Shaping a minibinder for a TrmB domain protein

How does a small protein grip a surface crowded with positive charge? This site, on a Thermoprotei protein containing a TrmB transcription regulator N-terminal domain, mixes flexible lysines and arginines with nonpolar side chains, a few polar ones and an aspartate. A binder must compensate for the water it displaces from these groups wherever they are charged or polar.

The target sequence is MKVYEVLNRCPWTIVFLIRLKDLGGEASALEVAKETGVKSSIVKRAMWWLRKYGFVEEVPNVEPKRFKLKTEAYRFIEKLVMNMWVKGNTIVILWGKTYYAFIIRESKVIVKTVGKEVVDEARKLSVNVGNVKVRDISDGLGVPMNLASVILRVLKTMS

The starting binder is SATAEKLKEENKDVIAKAKSASEVYDILFDQYDFNDESLEPKDAVELLKFFKEKFKKKMAKNKDEDKKKNKKELKEIENLIKKYEKKAKQ

Co-folded model of the target and the binder:
């Protein structure tokens, strides 16, 4: 089971790992697609990566194909969900010193990352402003507006 | 495209009321989060080019604005346009 490889190469697959657990640890790609709102073709691609890195196995001799969490994956998922926030189509996970923002679309899962220290500084800033805007974060942290938008999305998801 | 024209029309009044180029820039990021890719790349390019044009118009009319700030803001819009032009070709 290669946690580092998933986080670095295909962090977007983590959403499907978590949702597979939510479905009882075994499901078809169609069931996971219904749970996530993501196309089954994208789910199948996620399962390919998750199997490659040792989190998931295929259930033998079953049609349609079903995917099952390996025992070792449950501990990783438990750690992920301990620092997880969900709002709308966004999932935020704090892992180590990095916030991962997963933006769920029908055709993809978009992943954005922001350092914990940056989000912490933005949180302190937002307490003083009240109704924080993207400009407030951008000016206060000296970051581009598009990065400030990610930070604001993280803060709103956590609130 | 029809989607891009609708988005431009939705923003015309608020942009017209903007007092500075920086306010046009703020409107862009208040109205849209380009990180979620909710807009088709071609529509995003058209929308961003529309905002760029309005930004430059306000910059020309308000000569008292911080020119360094406006140059940085314009460059950020141009970088987004380049990013979405690349995506539109994929």
């Amino acid at each position: 089971m290669k946690v580092y490889e998933v986080l670095n190469r295909c962090p977007w697959t983590i959403v499907f790992l978590i949702r597979l657990k939510d479905l009882g640890g075994e499901a078809s790609a169609l069931e996971v697609a219904k749970e996530t709102g993501v196309k089954s073709s994208i789910v199948k691609r996620a399962m390919w990566w998750l199997r490659k890195y040792g989190f998931v196995e295929e259930v033998p001799n079953v049609e349609p194909k079903r995917f099952k969490l390996k025992t070792e994956a449950y501990r990783f998922i438990e750690k992920l969900v301990m620092n997880m926030w969900v709002k709308g189509n966004t999932i935020v996970i704090l892992w180590g010193k990095t916030y991962y923002a997963f933006i769920i679309r029908e055709s993809k899962v978009i992943v954005k990352t922001v350092g914990k220290e940056v989000v912490d500084e933005a949180r302190k800033l937002s307490v003083n402003v009240g109704n924080v805007k993207v400009r407030d974060i951008s000016d206060g942290l000296g970051v581009p507006m598009n990065l400030a938008s990610v930070i604001l999305r993280v803060l709103k998801t956590m609130s | 495209s029809a989607t891009a024209e609708k988005l431009k029309e939705e923003n015309k009044d608020v942009i017209a009321k903007a007092k500075s180029a920086s306010e046009v820039y703020d409107i862009l990021f208040d109205q849209y989060d380009f990180n979620d890719e909710s807009l088709e790349p071609k529509d995003a390019v058209e929308l961003l080019k529309f905002f760029k044009e309005k930004f430059k118009k306000k910059m020309a009319k308000n000569k008292d604005e911080d020119k360094k700030k406006n140059k940085k803001e314009l460059k950020e819009i141009e970088n987004l346009i380049k990013k979405y032009e690349k995506k539109a070709k994929q």

All structures and binding changes here come from a computational model judging predicted interfaces, not from measurement. The binder has 90 residues, so any residue numbered above 100 is the target's. Each round mutates the best design so far, called the reference.

What does S to K at position 38 do? The predicted effect is strongly negative, and serine stays. This loop residue only grazes the target's R105, and with lysine the binder cannot be placed reliably. Repulsion from the arginine is a plausible cause.

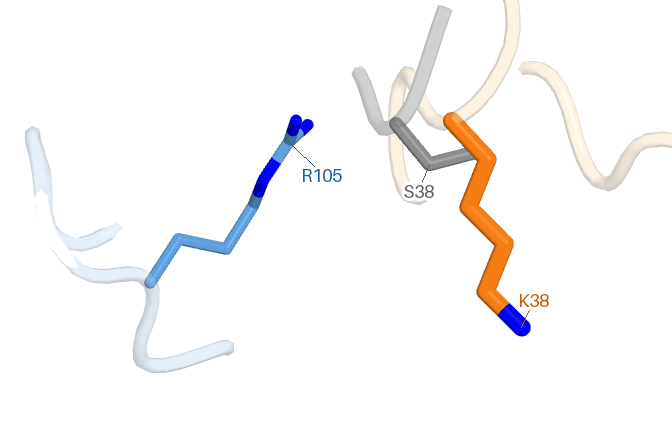
S to K at position 38 beside the target's R105, with the old side chain gray, the new one orange and target residues blue. These views use one predicted model apiece and draw its polar contacts as dashes; the text counts only contacts that most of the models share.

What about N to S at position 62 together with E to Y at position 73? Computed binding goes up, and both enter the reference. Loop position 62 has no lasting target contact either way. In helix 4, E73 forms a salt bridge with the target's R135, whereas Y73 lies against R135 and D139 and hydrogen-bonds to D139. The binder's S22 and D26 gain packing, while Y25, F29 and N35 lose contacts around M145 and N146. Tyrosine looks the likelier contributor, but neither mutation is tested alone.

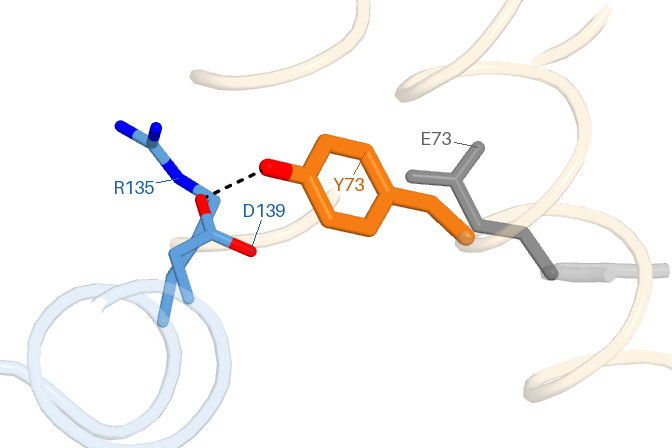
E to Y at position 73, with the target's R135 and D139.

How does S to A at position 22 fare? It is predicted to be helpful and is carried forward. Both side chains rest against the target's R135 from helix 2, so the contacts do not explain the gain. Alanine's greater preference for helices may contribute.

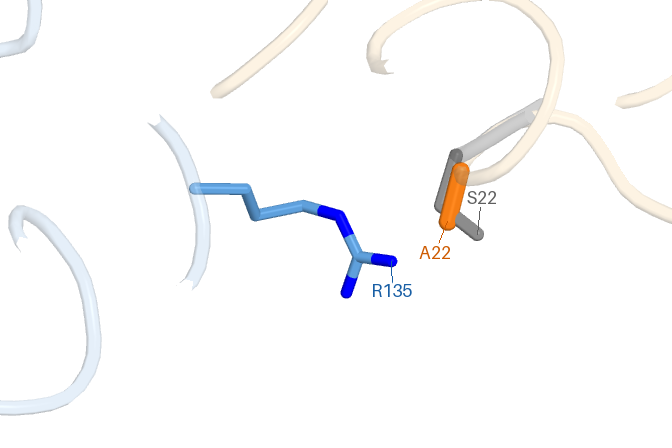
S to A at position 22, with the target's R135.

What follows from D to L at position 26, a turn along that helix? Computed binding goes down sharply, so aspartate remains. D26 touches the target's K133 and forms a salt bridge with R135, while the leucine variant has no dependable bound arrangement. A nonpolar side chain probably cannot replace an acid between these positive groups.

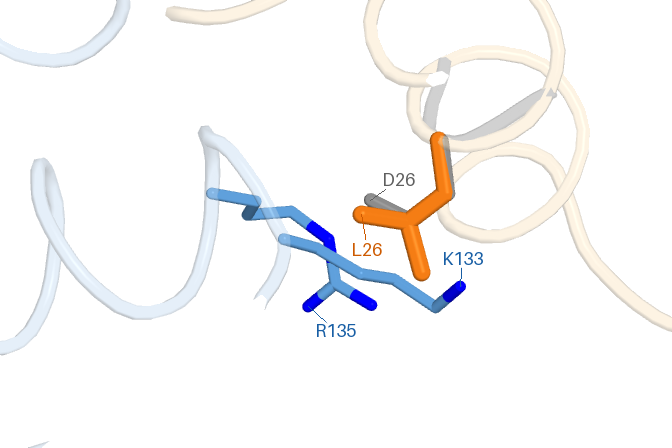
D to L at position 26, overlaid on the earlier pose beside the target's K133 and R135.

And F to Y at position 29, also in helix 2? The variant is predicted to bind far worse and is dropped. Either ring sits against the target's V134 and M145, and the binder's Y25, D33 and E76 even gain contacts. The loss is therefore not evident from the contacts, though placing a hydroxyl on a nonpolar patch could be costly.

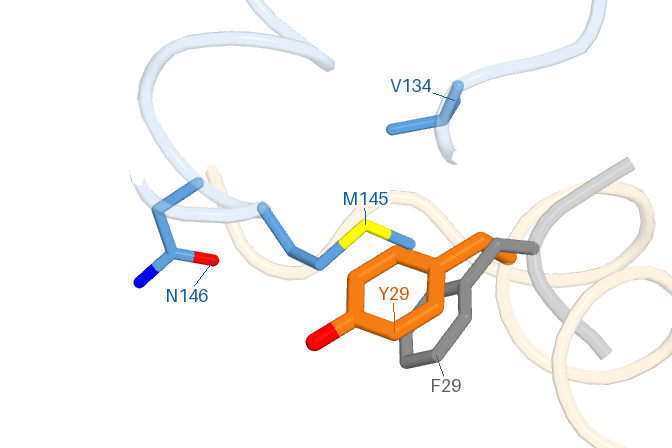
F to Y at position 29, with the target's V134, M145 and N146.

What if Y to W at position 25 accompanies D to E at position 26? The pair is predicted to be very harmful, and neither is kept. In the reference, both positions engage the target's R135. The variant docks differently, with W25 brushing R105 and E26 pairing with K108. Larger side chains may not fit the original arrangement, but this round cannot separate their effects.

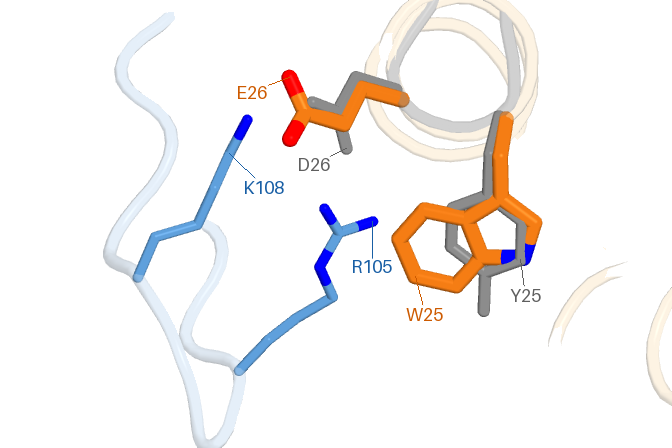
Y to W at position 25 and D to E at position 26 near the target's R105 and K108, with the old binder overlaid on the new pose.

How does E to D at position 76 affect binding? The predicted effect is positive, giving a new reference. From helix 4, glutamate only skims the target's P144 and M145, while aspartate settles against M145. The binder's N35 loses its hydrogen bond to the N146 backbone. With charge unchanged, the shorter side chain presumably fits better.

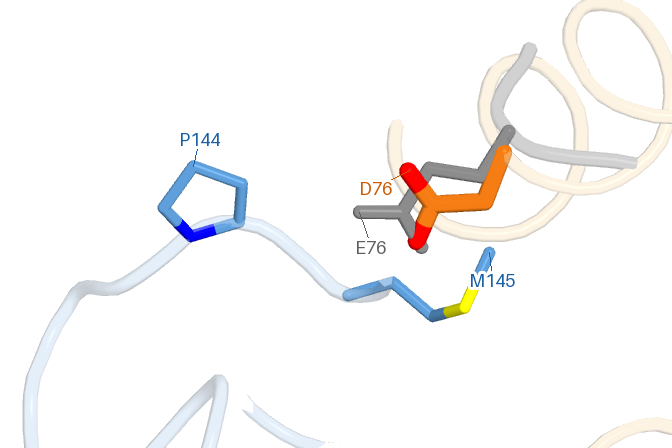
E to D at position 76, with the target's P144 and M145.

What then of D to F at position 76? Computed binding goes down, and D76 stays. Phenylalanine also contacts the target's M145, and the binder's Y25, D30 and D33 gain interactions, but A22 leaves R135 and F29 leaves V134. The ring may crowd its neighbors, consistent with the smallest residue tried here doing best.

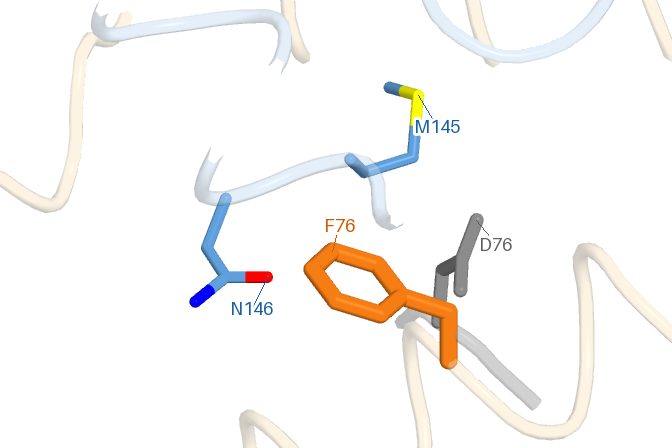
D to F at position 76, with the target's M145 and N146.

Where does Y to D at position 73 lead? The variant is predicted to bind much worse, so tyrosine is retained. Y73 spans the target's R135 and D139 and hydrogen-bonds to the latter, whereas aspartate yields no trustworthy placement. Both acids seen here appear in poorer designs, suggesting that a neutral ring suits the neighborhood of D139 better than negative charge.

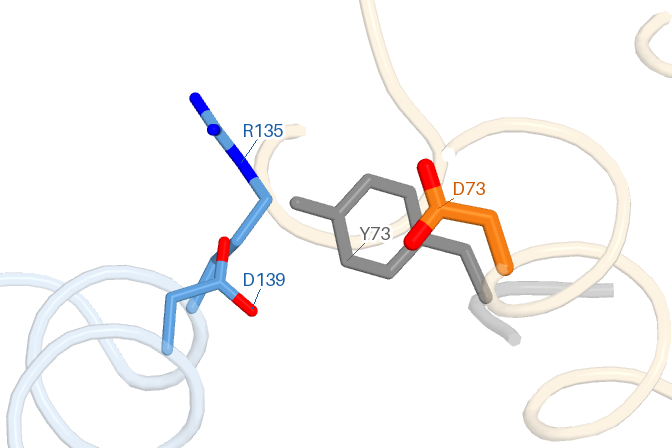
Y to D at position 73, overlaid on the earlier pose beside the target's R135 and D139.

What comes of D to S at position 26 with K to M at position 69? Computed binding drops steeply, and the reference stands. The binder adopts another pose, exchanging D26's salt bridges to K133 and R135 for a serine hydrogen bond to K108. In helix 4, K69 lightly touches the target's D139, while methionine finds no steady partner. Losing the acid is a likely cause, though methionine may share the blame.

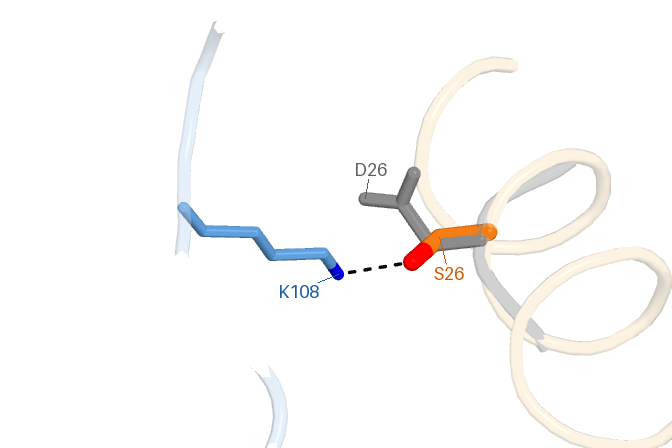
D to S at position 26 near the target's K108, with the old binder overlaid on the new pose.

What does I to V at position 27 change? It is predicted to be harmless but brings no clear gain, so isoleucine stays. Neither residue makes lasting contact with the target from this spot in helix 2, which probably explains the indifference.

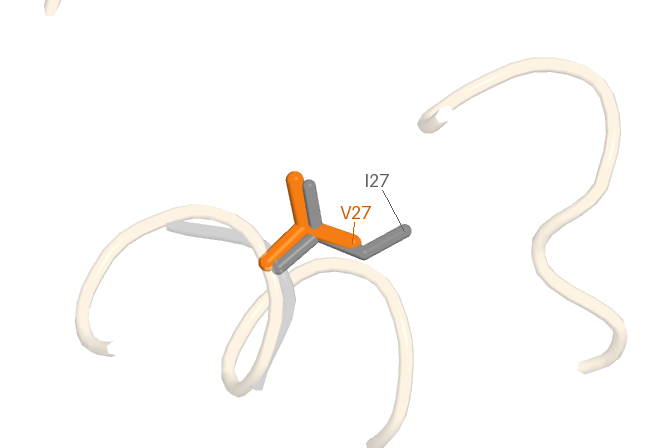
I to V at position 27, with no target residue close enough to draw.

How does D to E at position 26 fare alone? Its predicted effect is strongly negative, and it is discarded. The binder again docks differently, with glutamate pairing with the target's K108 instead of K133 and R135. Charge alone is apparently insufficient, and aspartate's shorter reach seems to matter too.

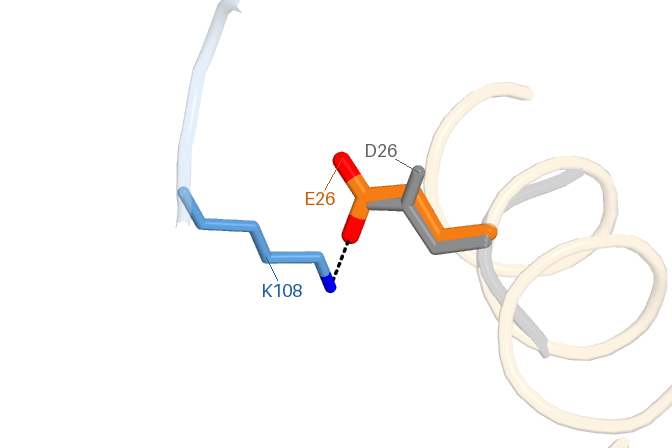
D to E at position 26 near the target's K108, with the old binder overlaid on the new pose.

What about K to D at position 72, in helix 4? This mutation is predicted to be very harmful and is not kept. Lysine forms a salt bridge with the target's D139. Aspartate holds no steady contact, and the binder shifts. Even on a mostly positive surface, this position faces an acid, so the reversal probably turns attraction into repulsion.

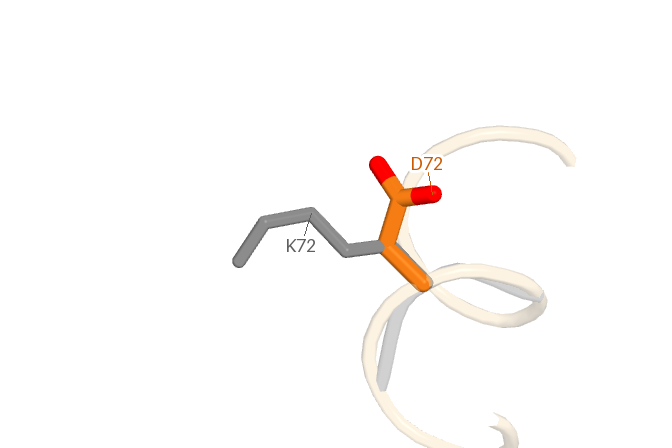
K to D at position 72, with the old binder overlaid on the new pose and no target residue close enough to draw.

What happens with N to D at position 35 plus L to Y at position 80? The design is predicted to bind far worse, and both are set aside. The loop's N35 leans on the target's K112, while aspartate only grazes I110, K112 and N146. In helix 4, tyrosine meets M145 more fully than leucine does. The binder's D30 gains contact with K133, but F29 loses V134. Disturbed packing may be responsible, with neither mutation singled out.

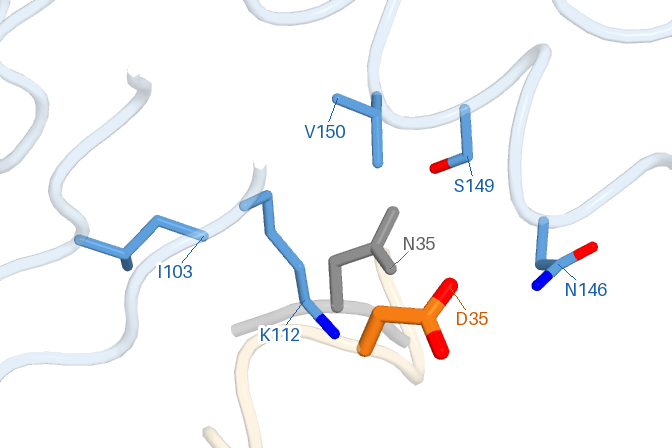
N to D at position 35, with the target's I103, K112, N146, S149 and V150.

And Y to I at position 25? Computed binding goes up, and isoleucine joins the reference. Tyrosine lies against the target's R135, whereas isoleucine only brushes R135 and M145. Elsewhere, the binder's D33 gains a hydrogen bond to S149, and N35 bonds to the side chain and backbone of N146. D26 loses packing against K133, and E37 loses a backbone hydrogen bond to R105. A smaller residue in helix 2 may let the loop settle more favorably.

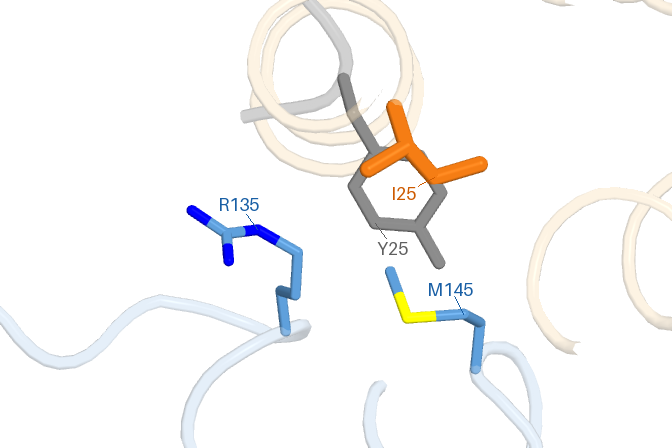
Y to I at position 25, with the target's R135 and M145.

How do N to W at position 35 and K to M at position 83 fare together? The predicted effect is negative, so the reference is unchanged. Tryptophan spreads over the target's I103, K112, S149, V150 and R153 and hydrogen-bonds to S149, but asparagine's bonds to N146 disappear. Methionine removes a helix 4 positive charge near K112 and makes no steady contact. The lost hydrogen bonds may outweigh the broader packing, although the mutations' effects remain entangled.

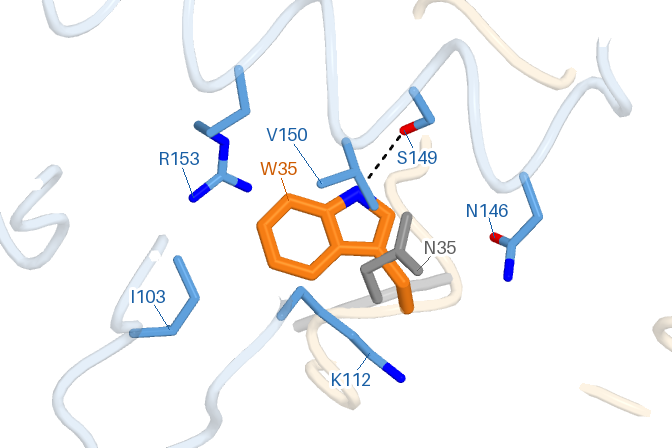
N to W at position 35, with the target's I103, K112, N146, S149, V150 and R153.

What does I to V at position 25 do? Computed binding is about the same, and isoleucine is retained. Valine rests against the target's M145, where isoleucine lightly touches both M145 and R135. Either compact, branched side chain seems adequate.

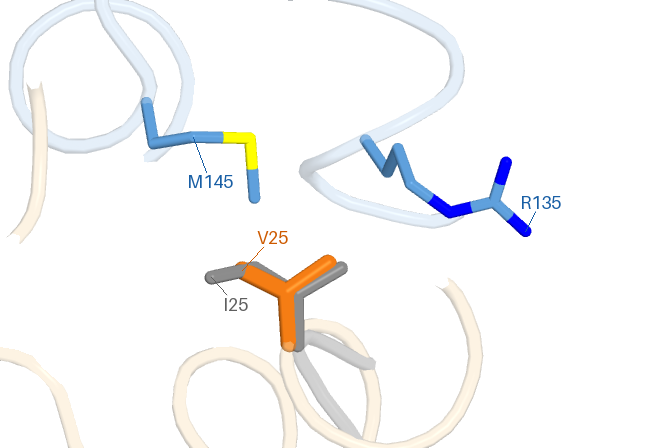
I to V at position 25, with the target's R135 and M145.

The best design overall carries A22, I25, S62, Y73 and D76 as its changes. It is predicted to bind far better than the start, with a confidently modelled interface.

Its sequence is SATAEKLKEENKDVIAKAKSAAEVIDILFDQYDFNDESLEPKDAVELLKFFKEKFKKKMAKSKDEDKKKNKKYLKDIENLIKKYEKKAKQ

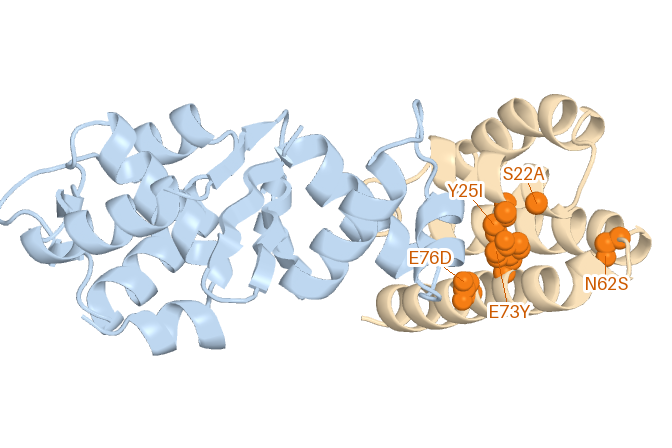
The final complex, with the target pale blue, the binder pale orange and side chains that differ from the start as orange spheres.

What, then, does this target want? In binder helix 2, the predictions favor aspartate at 26 between the target's K133 and R135, phenylalanine at 29 against V134 and M145, alanine at 22, and isoleucine or valine at 25. In the loop, the best model has N35 hydrogen-bonding to N146, D33 and D36 pairing with R153, and E37 pairing with K108, although these acids are never varied. In helix 4, the predictions favor lysine at 72, which ends up bonding to S138 and the V143 backbone, tyrosine at 73 across R135, D139 and M145, and aspartate at 76 beside P144 and M145.

The predictions disfavor lysine at 38 near the target's R105, acids at 72 or 73 near D139, a longer or uncharged residue at 26, a ring hydroxyl at 29 and a bulky ring at 76. Overall, they reward matching local charge and size more than simply adding contacts.